# Fitting a nanobody to the strand face of a human CUB domain

The site on this human CUB domain-containing protein poses a mixed chemical problem. Its β-strands display tyrosine and phenylalanine rings beside an arginine, while adjoining loops carry acidic groups and a tryptophan. A binder has to cover nonpolar surface without stranding polar groups that would otherwise bond to water.

Target sequence: PFATAPSDCGGHYTDEYGRIFNYAGPKTECVWIIELNPGEIVTVAIPDLKGFACGKEYVEVLDGPPGSESLDRICKAFSTFYYSSSNIITIKYSREPSHPPTFFEIYYFVDAWSTH

Starting nanobody: DVQLVESGGGLVQPGGSLRLSCAASGFTSVESTMGWFRQAPGKEREFIGAIILVFDFPYYADSEQGRFTISRDNSKNTLYLQMNSLRPEDTAVYYCAKSEGLTSRLARPEAYDYWGQGTLVTVSS

This is the structural model for those sequences.
Amino acid sequence: PFATAPSDCGGHYTDEYGRIFNYAGPKTECVWIIELNPGEIVTVAIPDLKGFACGKEYVEVLDGPPGSESLDRICKAFSTFYYSSSNIITIKYSREPSHPPTFFEIYYFVDAWSTH
Amino acid sequence: DVQLVESGGGLVQPGGSLRLSCAASGFTSVESTMGWFRQAPGKEREFIGAIILVFDFPYYADSEQGRFTISRDNSKNTLYLQMNSLRPEDTAVYYCAKSEGLTSRLARPEAYDYWGQGTLVTVSS
Repeated sequence: PFATAPSDCGGHYTDEYGRIFNYAGPKTECVWIIELNPGEIVTVAIPDLKGFACGKEYVEVLDGPPGSESLDRICKAFSTFYYSSSNIITIKYSREPSHPPTFFEIYYFVDAWSTH
Repeated sequence: DVQLVESGGGLVQPGGSLRLSCAASGFTSVESTMGWFRQAPGKEREFIGAIILVFDFPYYADSEQGRFTISRDNSKNTLYLQMNSLRPEDTAVYYCAKSEGLTSRLARPEAYDYWGQGTLVTVSS
């Protein structure tokens, strides 16, 4: 868990719940893949994207592995939830090279409502 | 087994404040959601707000934002509801609820596995 905390640009998460913090370094595109057990549904919760510069940076939530259908591409969020259709969801952060990264914290978890 | 006990209800005048408590005991886990609901006479149970414990992530019904605040005491496994600027229409039995696991269905009573017996709040002149 500590090796994937805030300094990495992307990662692959398999715990049943976790926190994703934005990367603060020079890379402008970061991809986090959340992969739970087959049959589980991933819920992503975004408390806010305070301070995001719309037009210069965004978060995108994909329903599946990279390249999958986009659920939303956002620069504003306020207690917002996204749900996967399978056991995989992808979080992408992108910014213009001239714009410094903005901090965010995103949560994910297996939703008890969706389990058998 | 998990037990929830609400306290702090009573009679209060319009414009007053009241703080409700919900003590959780038994086998409890922070990988869970706890919430507050209320039921006024003749009305359906209404969601007030909830918190996803492990993330300390609160979520409120839109209608209650600003007057009611959910907080907790991490050391005592206790959830609080601070209610300010109370109105006669806030008169209800207030219930604390807890889910077995993590849920995004915060406003759905069906997502909660454990319920307290409730505490009565009466707002009247």

All structures and changes in binding described here are computed predictions, not measurements. Numbering runs sequentially along each chain and follows no antibody scheme.

At the start, the binder's CDR1 meets target Tyr17, CDR2 lies across the strands, and CDR3 reaches the loop bearing target Asp111 and Trp113. Every substitution is in the binder, and each candidate is compared with the parent sequence, the best design so far.

## Candidate 1

Pro58→Thr + Ala111→Val comes out ahead in the prediction. In CDR2, Pro58 only grazes target Ser79, whereas Thr58 forms a backbone hydrogen bond with it. In CDR3, Val111 rests against target Trp113 as alanine does, but offers more nonpolar surface. Either change could contribute, and both enter the parent sequence.

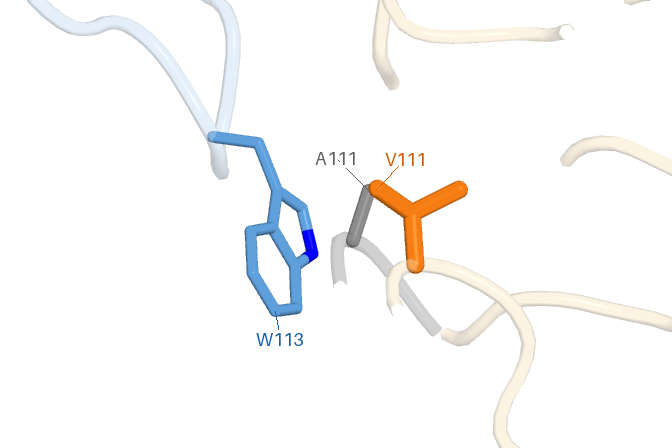
Ala111→Val beside target Trp113, with the old side chain in gray, the new one in orange and the target in blue. These views use one predicted model apiece and draw its polar contacts as dashes; the text follows the consensus of the predictions, so the two can differ.

## Candidate 2

Glu31→Lys is predicted to be harmless, with no clear gain. This CDR1 residue stays against target Tyr17 but exchanges a hydrogen bond to it for a salt bridge with target Glu16. The exchange may be roughly even, and new contacts elsewhere, including a hydrogen bond from binder Arg105 to target Tyr83, do not tip the balance. The parent sequence stands.

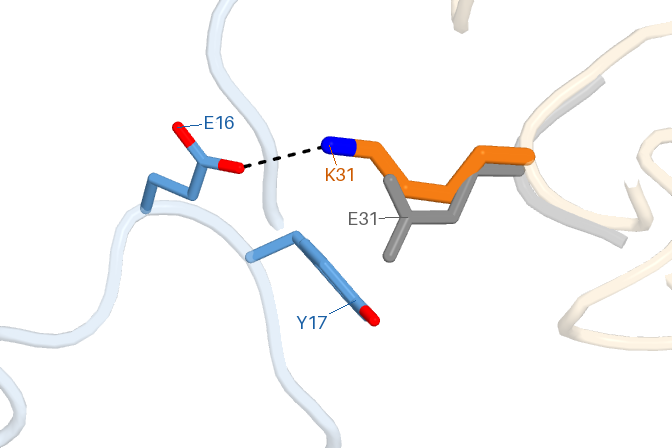
Glu31→Lys with target Glu16 and Tyr17.

## Candidate 3

Val30→Asp + Glu31→Lys + Asp56→Asn + Ser99→Thr is slightly favored by the calculation. Lys31 again pairs with target Glu16, while the other positions make no persistent target contact before or after. Since lysine alone makes little difference, the contacts do not explain the small gain. All four substitutions are carried forward.

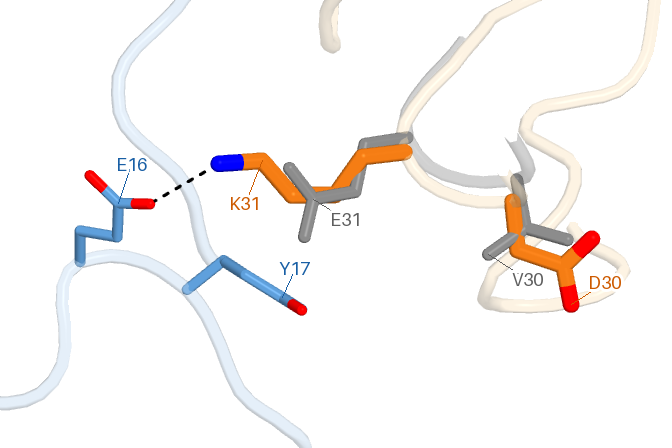
Glu31→Lys and Val30→Asp with target Glu16 and Tyr17.

## Candidate 4

Phe57→Leu + Leu106→Met comes out about level in the prediction. In CDR2, Phe57 spans target Ala45, Pro47, Ser79, Phe81 and Tyr107; the smaller leucine keeps only Pro47 and Tyr107. In CDR3, Met106 takes over leucine's contact with target Phe81. Binder Thr58 loses its hydrogen bond, but binder Arg105 gains one to target Tyr83, which may offset some of the loss. Neither substitution is kept.

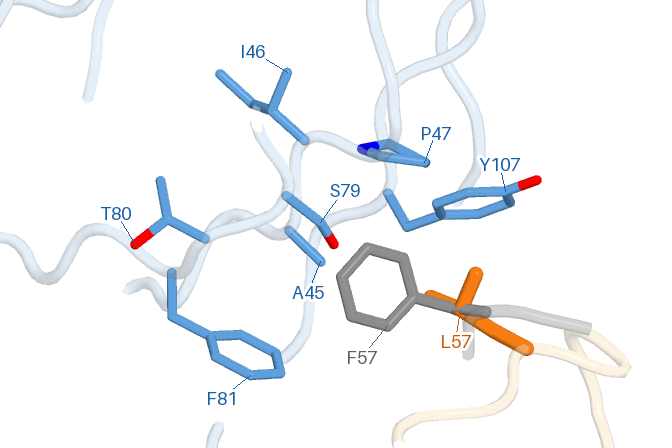
Phe57→Leu among target residues including Pro47, Phe81 and Tyr107.

## Candidate 5

Phe57→Ile + Leu102→Tyr + Ala107→Gly + Val111→Ala falls far behind in the prediction. Ile57 reaches only target Tyr107, and Ala111 just brushes target Trp113. In CDR3, Tyr102 preserves leucine's contacts with target Tyr17 and Phe109 and its backbone hydrogen bond with target Ala112, while binder position 107 has no lasting contact either way.

Unchanged binder residues also suffer: Ile52 and Phe55 lose target Phe109, and Val54 loses its backbone hydrogen bond to target Arg19. This suggests a poorly seated CDR2, though no single substitution can be blamed. The candidate is dropped.

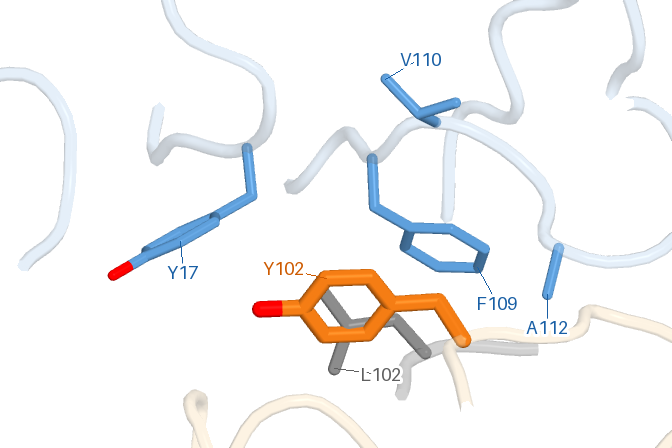
Leu102→Tyr with target Tyr17, Phe109, Val110 and Ala112.

## Candidate 6

Gly101→Trp + Glu110→Leu is neither favored nor disfavored by the calculation. In CDR3, Trp101 leans on target Ala112, which glycine scarcely reaches, and binder position 110 remains without a stable partner. Elsewhere, binder Asp30 gains a hydrogen bond to target Tyr17 while binder Ser104 loses one to target Tyr83. The added bulk seems to redistribute contacts without improving the fit, and the parent sequence is retained.

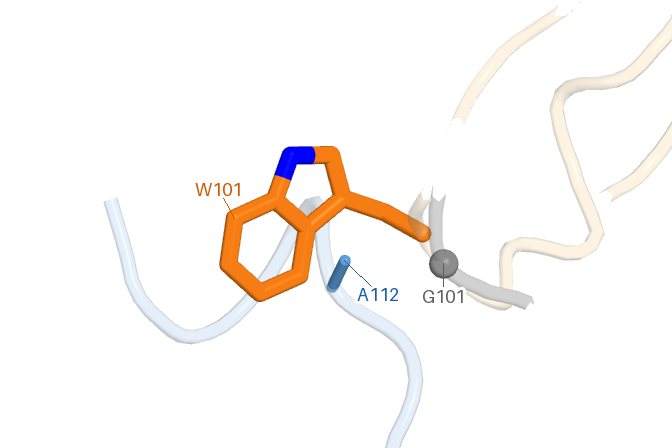
Gly101→Trp beside target Ala112.

## Candidate 7

Leu53→Val leaves the prediction essentially unchanged. Although it lies between CDR2 residues that touch the target, position 53 makes no sustained contact with either side chain, which probably explains the tolerance. Binder Arg105 slips off target Trp113 at no evident cost. Leucine stays.

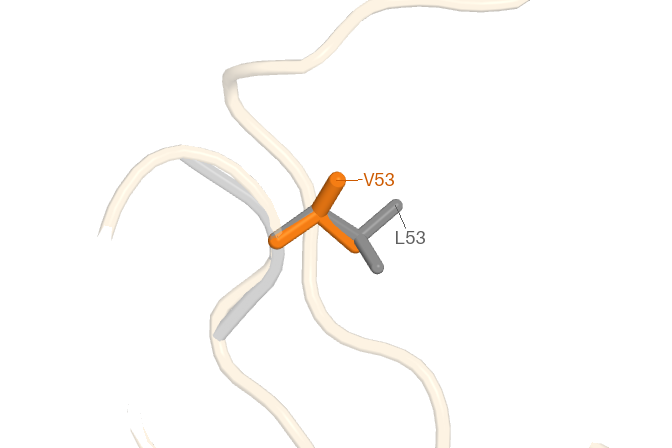
Leu53→Val, with no target residue near enough to be drawn.

## Candidate 8

Phe55→Val + Arg105→Ser is predicted to be very harmful. In CDR2, Phe55 lies against target Tyr17, Arg19, Tyr107 and Phe109, and valine keeps only the tyrosines. In CDR3, Ser105 hardly reaches target Trp113, where arginine makes contact, although binder Arg108 now meets that ring. The backbone hydrogen bonds of binder Val54 and Thr58 also disappear.

Both substitutions remove broad, flat groups suited to aromatic neighbors, so either could account for much of the loss. Both are discarded.

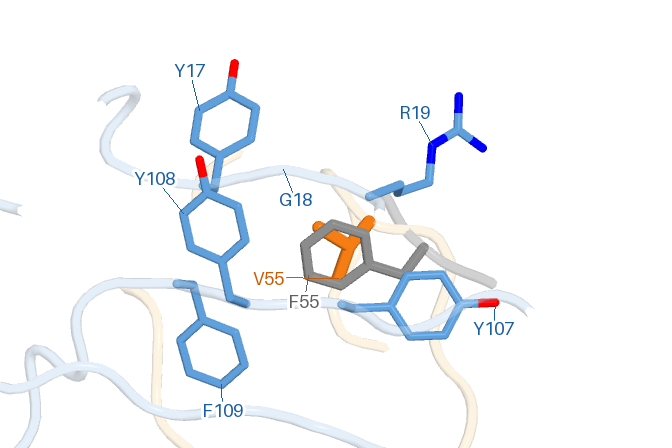
Phe55→Val among target residues including Tyr17, Arg19, Tyr107 and Phe109.

## Candidate 9

With Lys31→Arg + Val111→Ala, the design comes out slightly behind in the prediction. Arg31 preserves the salt bridge to target Glu16 and the contact with target Tyr17, but Ala111 only skims target Trp113. Thinner coverage of the tryptophan is a possible cause, though this pair does not isolate it. The parent sequence is unchanged.

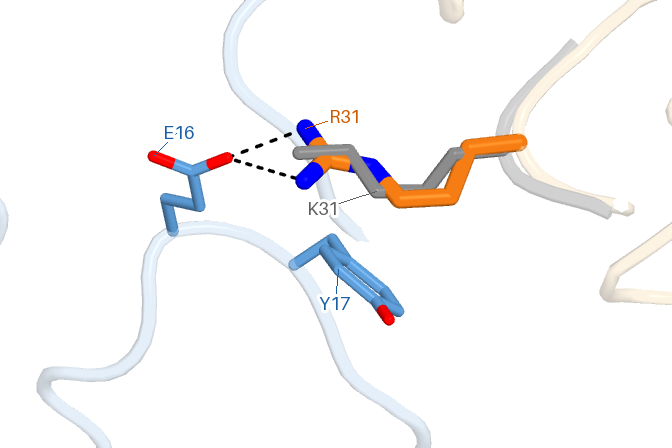
Lys31→Arg with target Glu16 and Tyr17.

## Candidate 10

Leu106→Gly is predicted to be helpful. Leucine touches target Phe81, whereas glycine has no regular target contact. Binder Phe57 gains target Ile46, while binder Ile52 loses target Phe81 and binder Tyr59 loses target Ser79.

These contacts alone do not explain the improvement. Removing the side chain may relieve crowding, or glycine may allow a more comfortable CDR3 backbone. Gly106 joins the parent sequence.

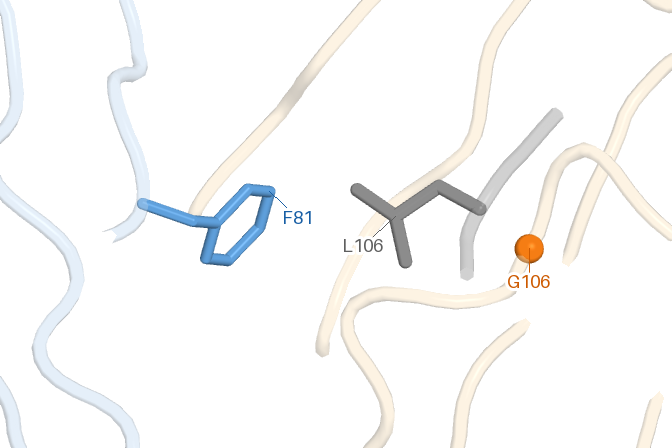
Leu106→Gly beside target Phe81.

## Candidate 11

Phe55→Ser is disfavored by the calculation. Serine keeps target Tyr107 and picks up target Phe2, but gives up the target's Tyr17, Gly18, Arg19 and Phe109. Nearby, binder Val54 loses target Tyr17 and binder Phe57 loses target Tyr107. This single substitution ties the loss to position 55, where a small polar group apparently cannot replace a ring that bridges strands and supports its neighbors. Phenylalanine is retained.

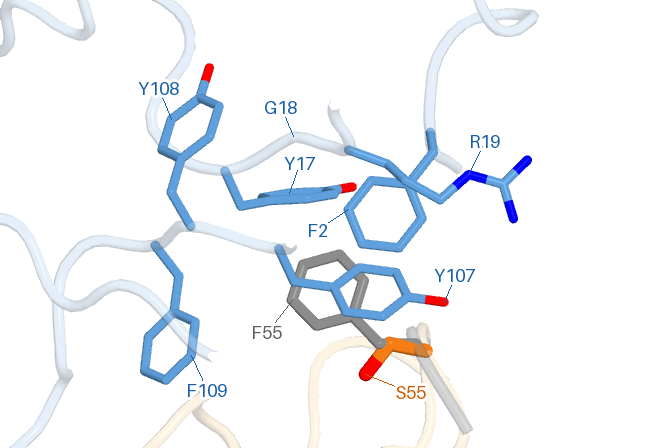
Phe55→Ser among target residues including Phe2, Tyr17, Arg19, Tyr107 and Phe109.

## Candidate 12

Lys31→Arg + Gly101→Arg + Val111→Ala + Asp113→Lys probably comes out behind in the prediction. Arg31 hydrogen-bonds to target Tyr17, and the salt bridge to target Glu16 is lost. Arg101, like glycine, makes only glancing contacts; Ala111 still meets target Trp113; and binder position 113 remains unengaged. The added positive charge thus finds no firm acidic partner, which might matter, but the cause is unresolved. None of these substitutions is adopted.

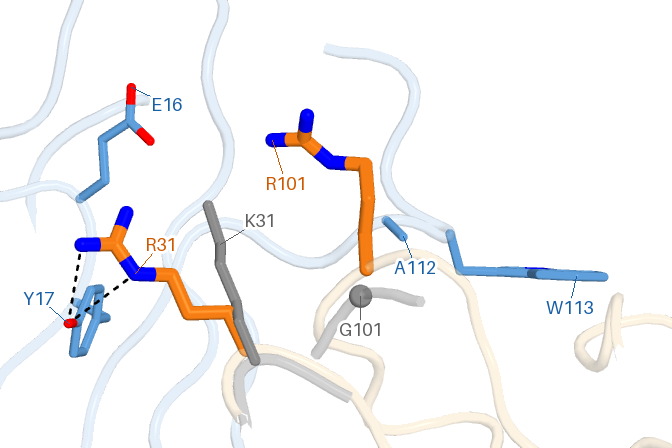
Lys31→Arg and Gly101→Arg with target Glu16, Tyr17, Ala112 and Trp113.

## Candidate 13

Lys31→Arg alone is predicted to be harmless but no improvement. Arginine keeps the salt bridge with target Glu16 and the contact with target Tyr17, and binder Arg105 gains a hydrogen bond to target Thr115. Either long, positive side chain appears able to lie along the ring and reach the acid. Lysine remains in the parent sequence.

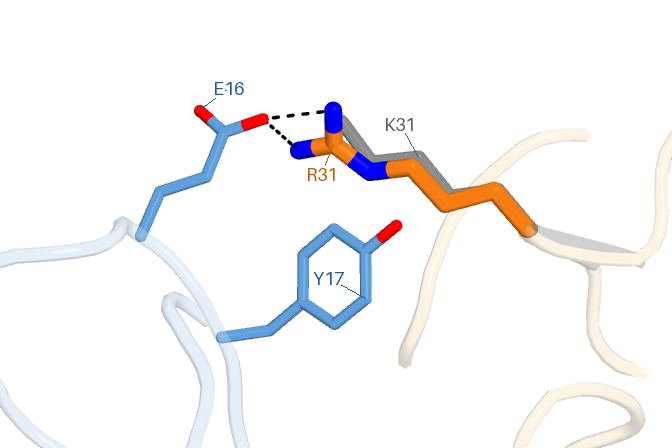
Lys31→Arg beside target Glu16 and Tyr17.

## Candidate 14

For Val111→Ala alone, the calculation finds little difference. Both side chains sit against target Trp113, so valine's extra methyl groups seem dispensable in this parent sequence. That cautions against attributing candidate 1's gain or candidate 9's loss to this position alone, although both precede the arrival of Gly106. Valine stays.

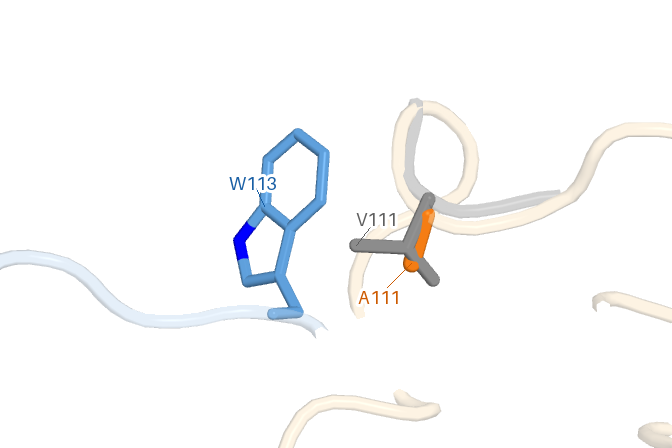
Val111→Ala beside target Trp113.

## Candidate 15

Val54→Asp + Leu102→Phe runs even with the parent sequence in the prediction. Asp54 keeps the backbone hydrogen bond to target Arg19 and adds a salt bridge with it, but loses valine's contact with target Tyr17. Phe102 reproduces leucine's contacts, including the backbone bond with target Ala112. The new ion pair may only repay the lost nonpolar contact and the cost of drawing a charge out of water. The pair is not carried forward.

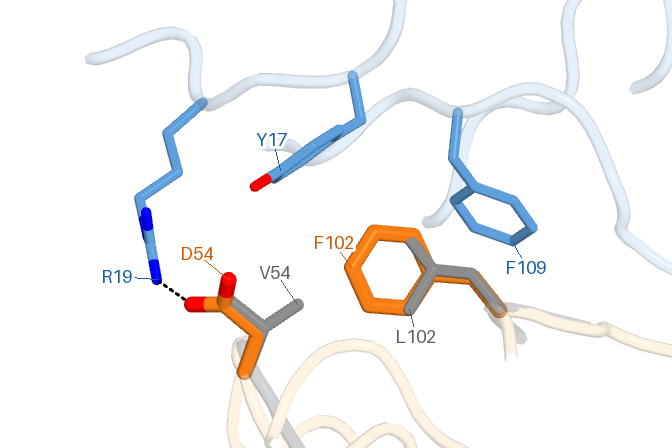
Leu102→Phe and Val54→Asp with target Tyr17, Arg19 and Phe109.

## Candidate 16

Lys31→Tyr + Val54→Ile + Thr58→Pro + Thr103→Ser is predicted to be neutral overall. Tyr31 replaces the salt bridge to target Glu16 with a hydrogen bond, and Ile54 behaves like valine. In CDR3, Ser103 still hydrogen-bonds to target Asp111 but no longer touches target Trp113, while binder Arg105 and Arg108 gain contacts with target His116.

Pro58 keeps the backbone hydrogen bond to target Ser79, so that bond does not require threonine. Largely preserved polar contacts may explain the even result, and the parent sequence stands.

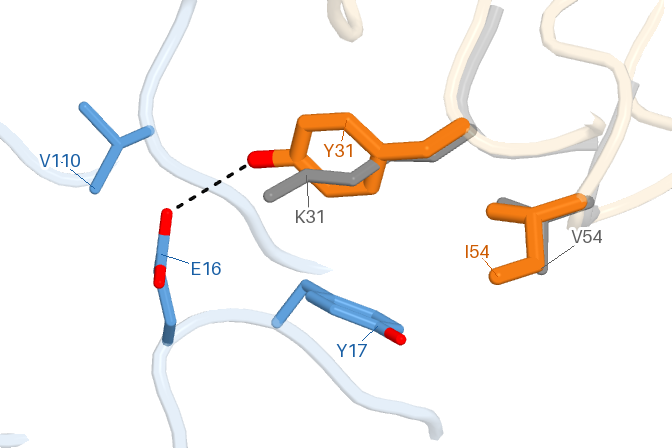
Lys31→Tyr and Val54→Ile with target Glu16, Tyr17 and Val110.

## The final design

The best design overall is candidate 10, which comes out far ahead of the start in the prediction and has a confidently modelled interface. It carries Val30→Asp + Glu31→Lys + Asp56→Asn + Pro58→Thr + Ser99→Thr + Leu106→Gly + Ala111→Val.

Final sequence: DVQLVESGGGLVQPGGSLRLSCAASGFTSDKSTMGWFRQAPGKEREFIGAIILVFNFTYYADSEQGRFTISRDNSKNTLYLQMNSLRPEDTAVYYCAKTEGLTSRGARPEVYDYWGQGTLVTVSS

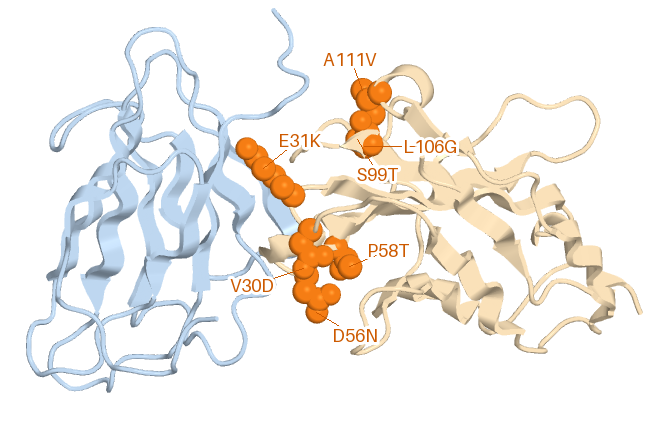
The whole final complex, with the target in pale blue, the binder in pale orange and side chains that differ from the start as orange spheres.

## What this target wants from a binder

The predictions favor aromatic CDR2 side chains laid across the strands. The clearest case is binder Phe55, which covers target Tyr17, Arg19, Tyr107 and Phe109. Binder Phe57 covers the adjoining patch around target Pro47 and Phe81. The evidence there is less direct: leucine is tolerated in one combination, while isoleucine belongs to a strongly disfavored one.

In CDR3, the favored design combines hydrogen bonds with nonpolar contact. Binder Leu102 meets target Tyr17 and Phe109 and bonds backbone to backbone with target Ala112, a role phenylalanine also appears to fill. The small hydroxyl side chains of binder Thr103 and Ser104 engage target Asp111, while binder Thr99, Thr103, Arg105 and Val111 gather around target Trp113. At binder position 106, glycine is favored over leucine despite making less contact.

Other binder positions are more permissive. Lysine or arginine at 31 can pair with target Glu16, and alanine or valine serves at 111, but a new salt bridge at 31 or 54 does not guarantee a predicted gain. The calculations argue against shrinking binder Phe55, alone or together with Arg105, and give no support for adding bulk or positive charge at binder position 101.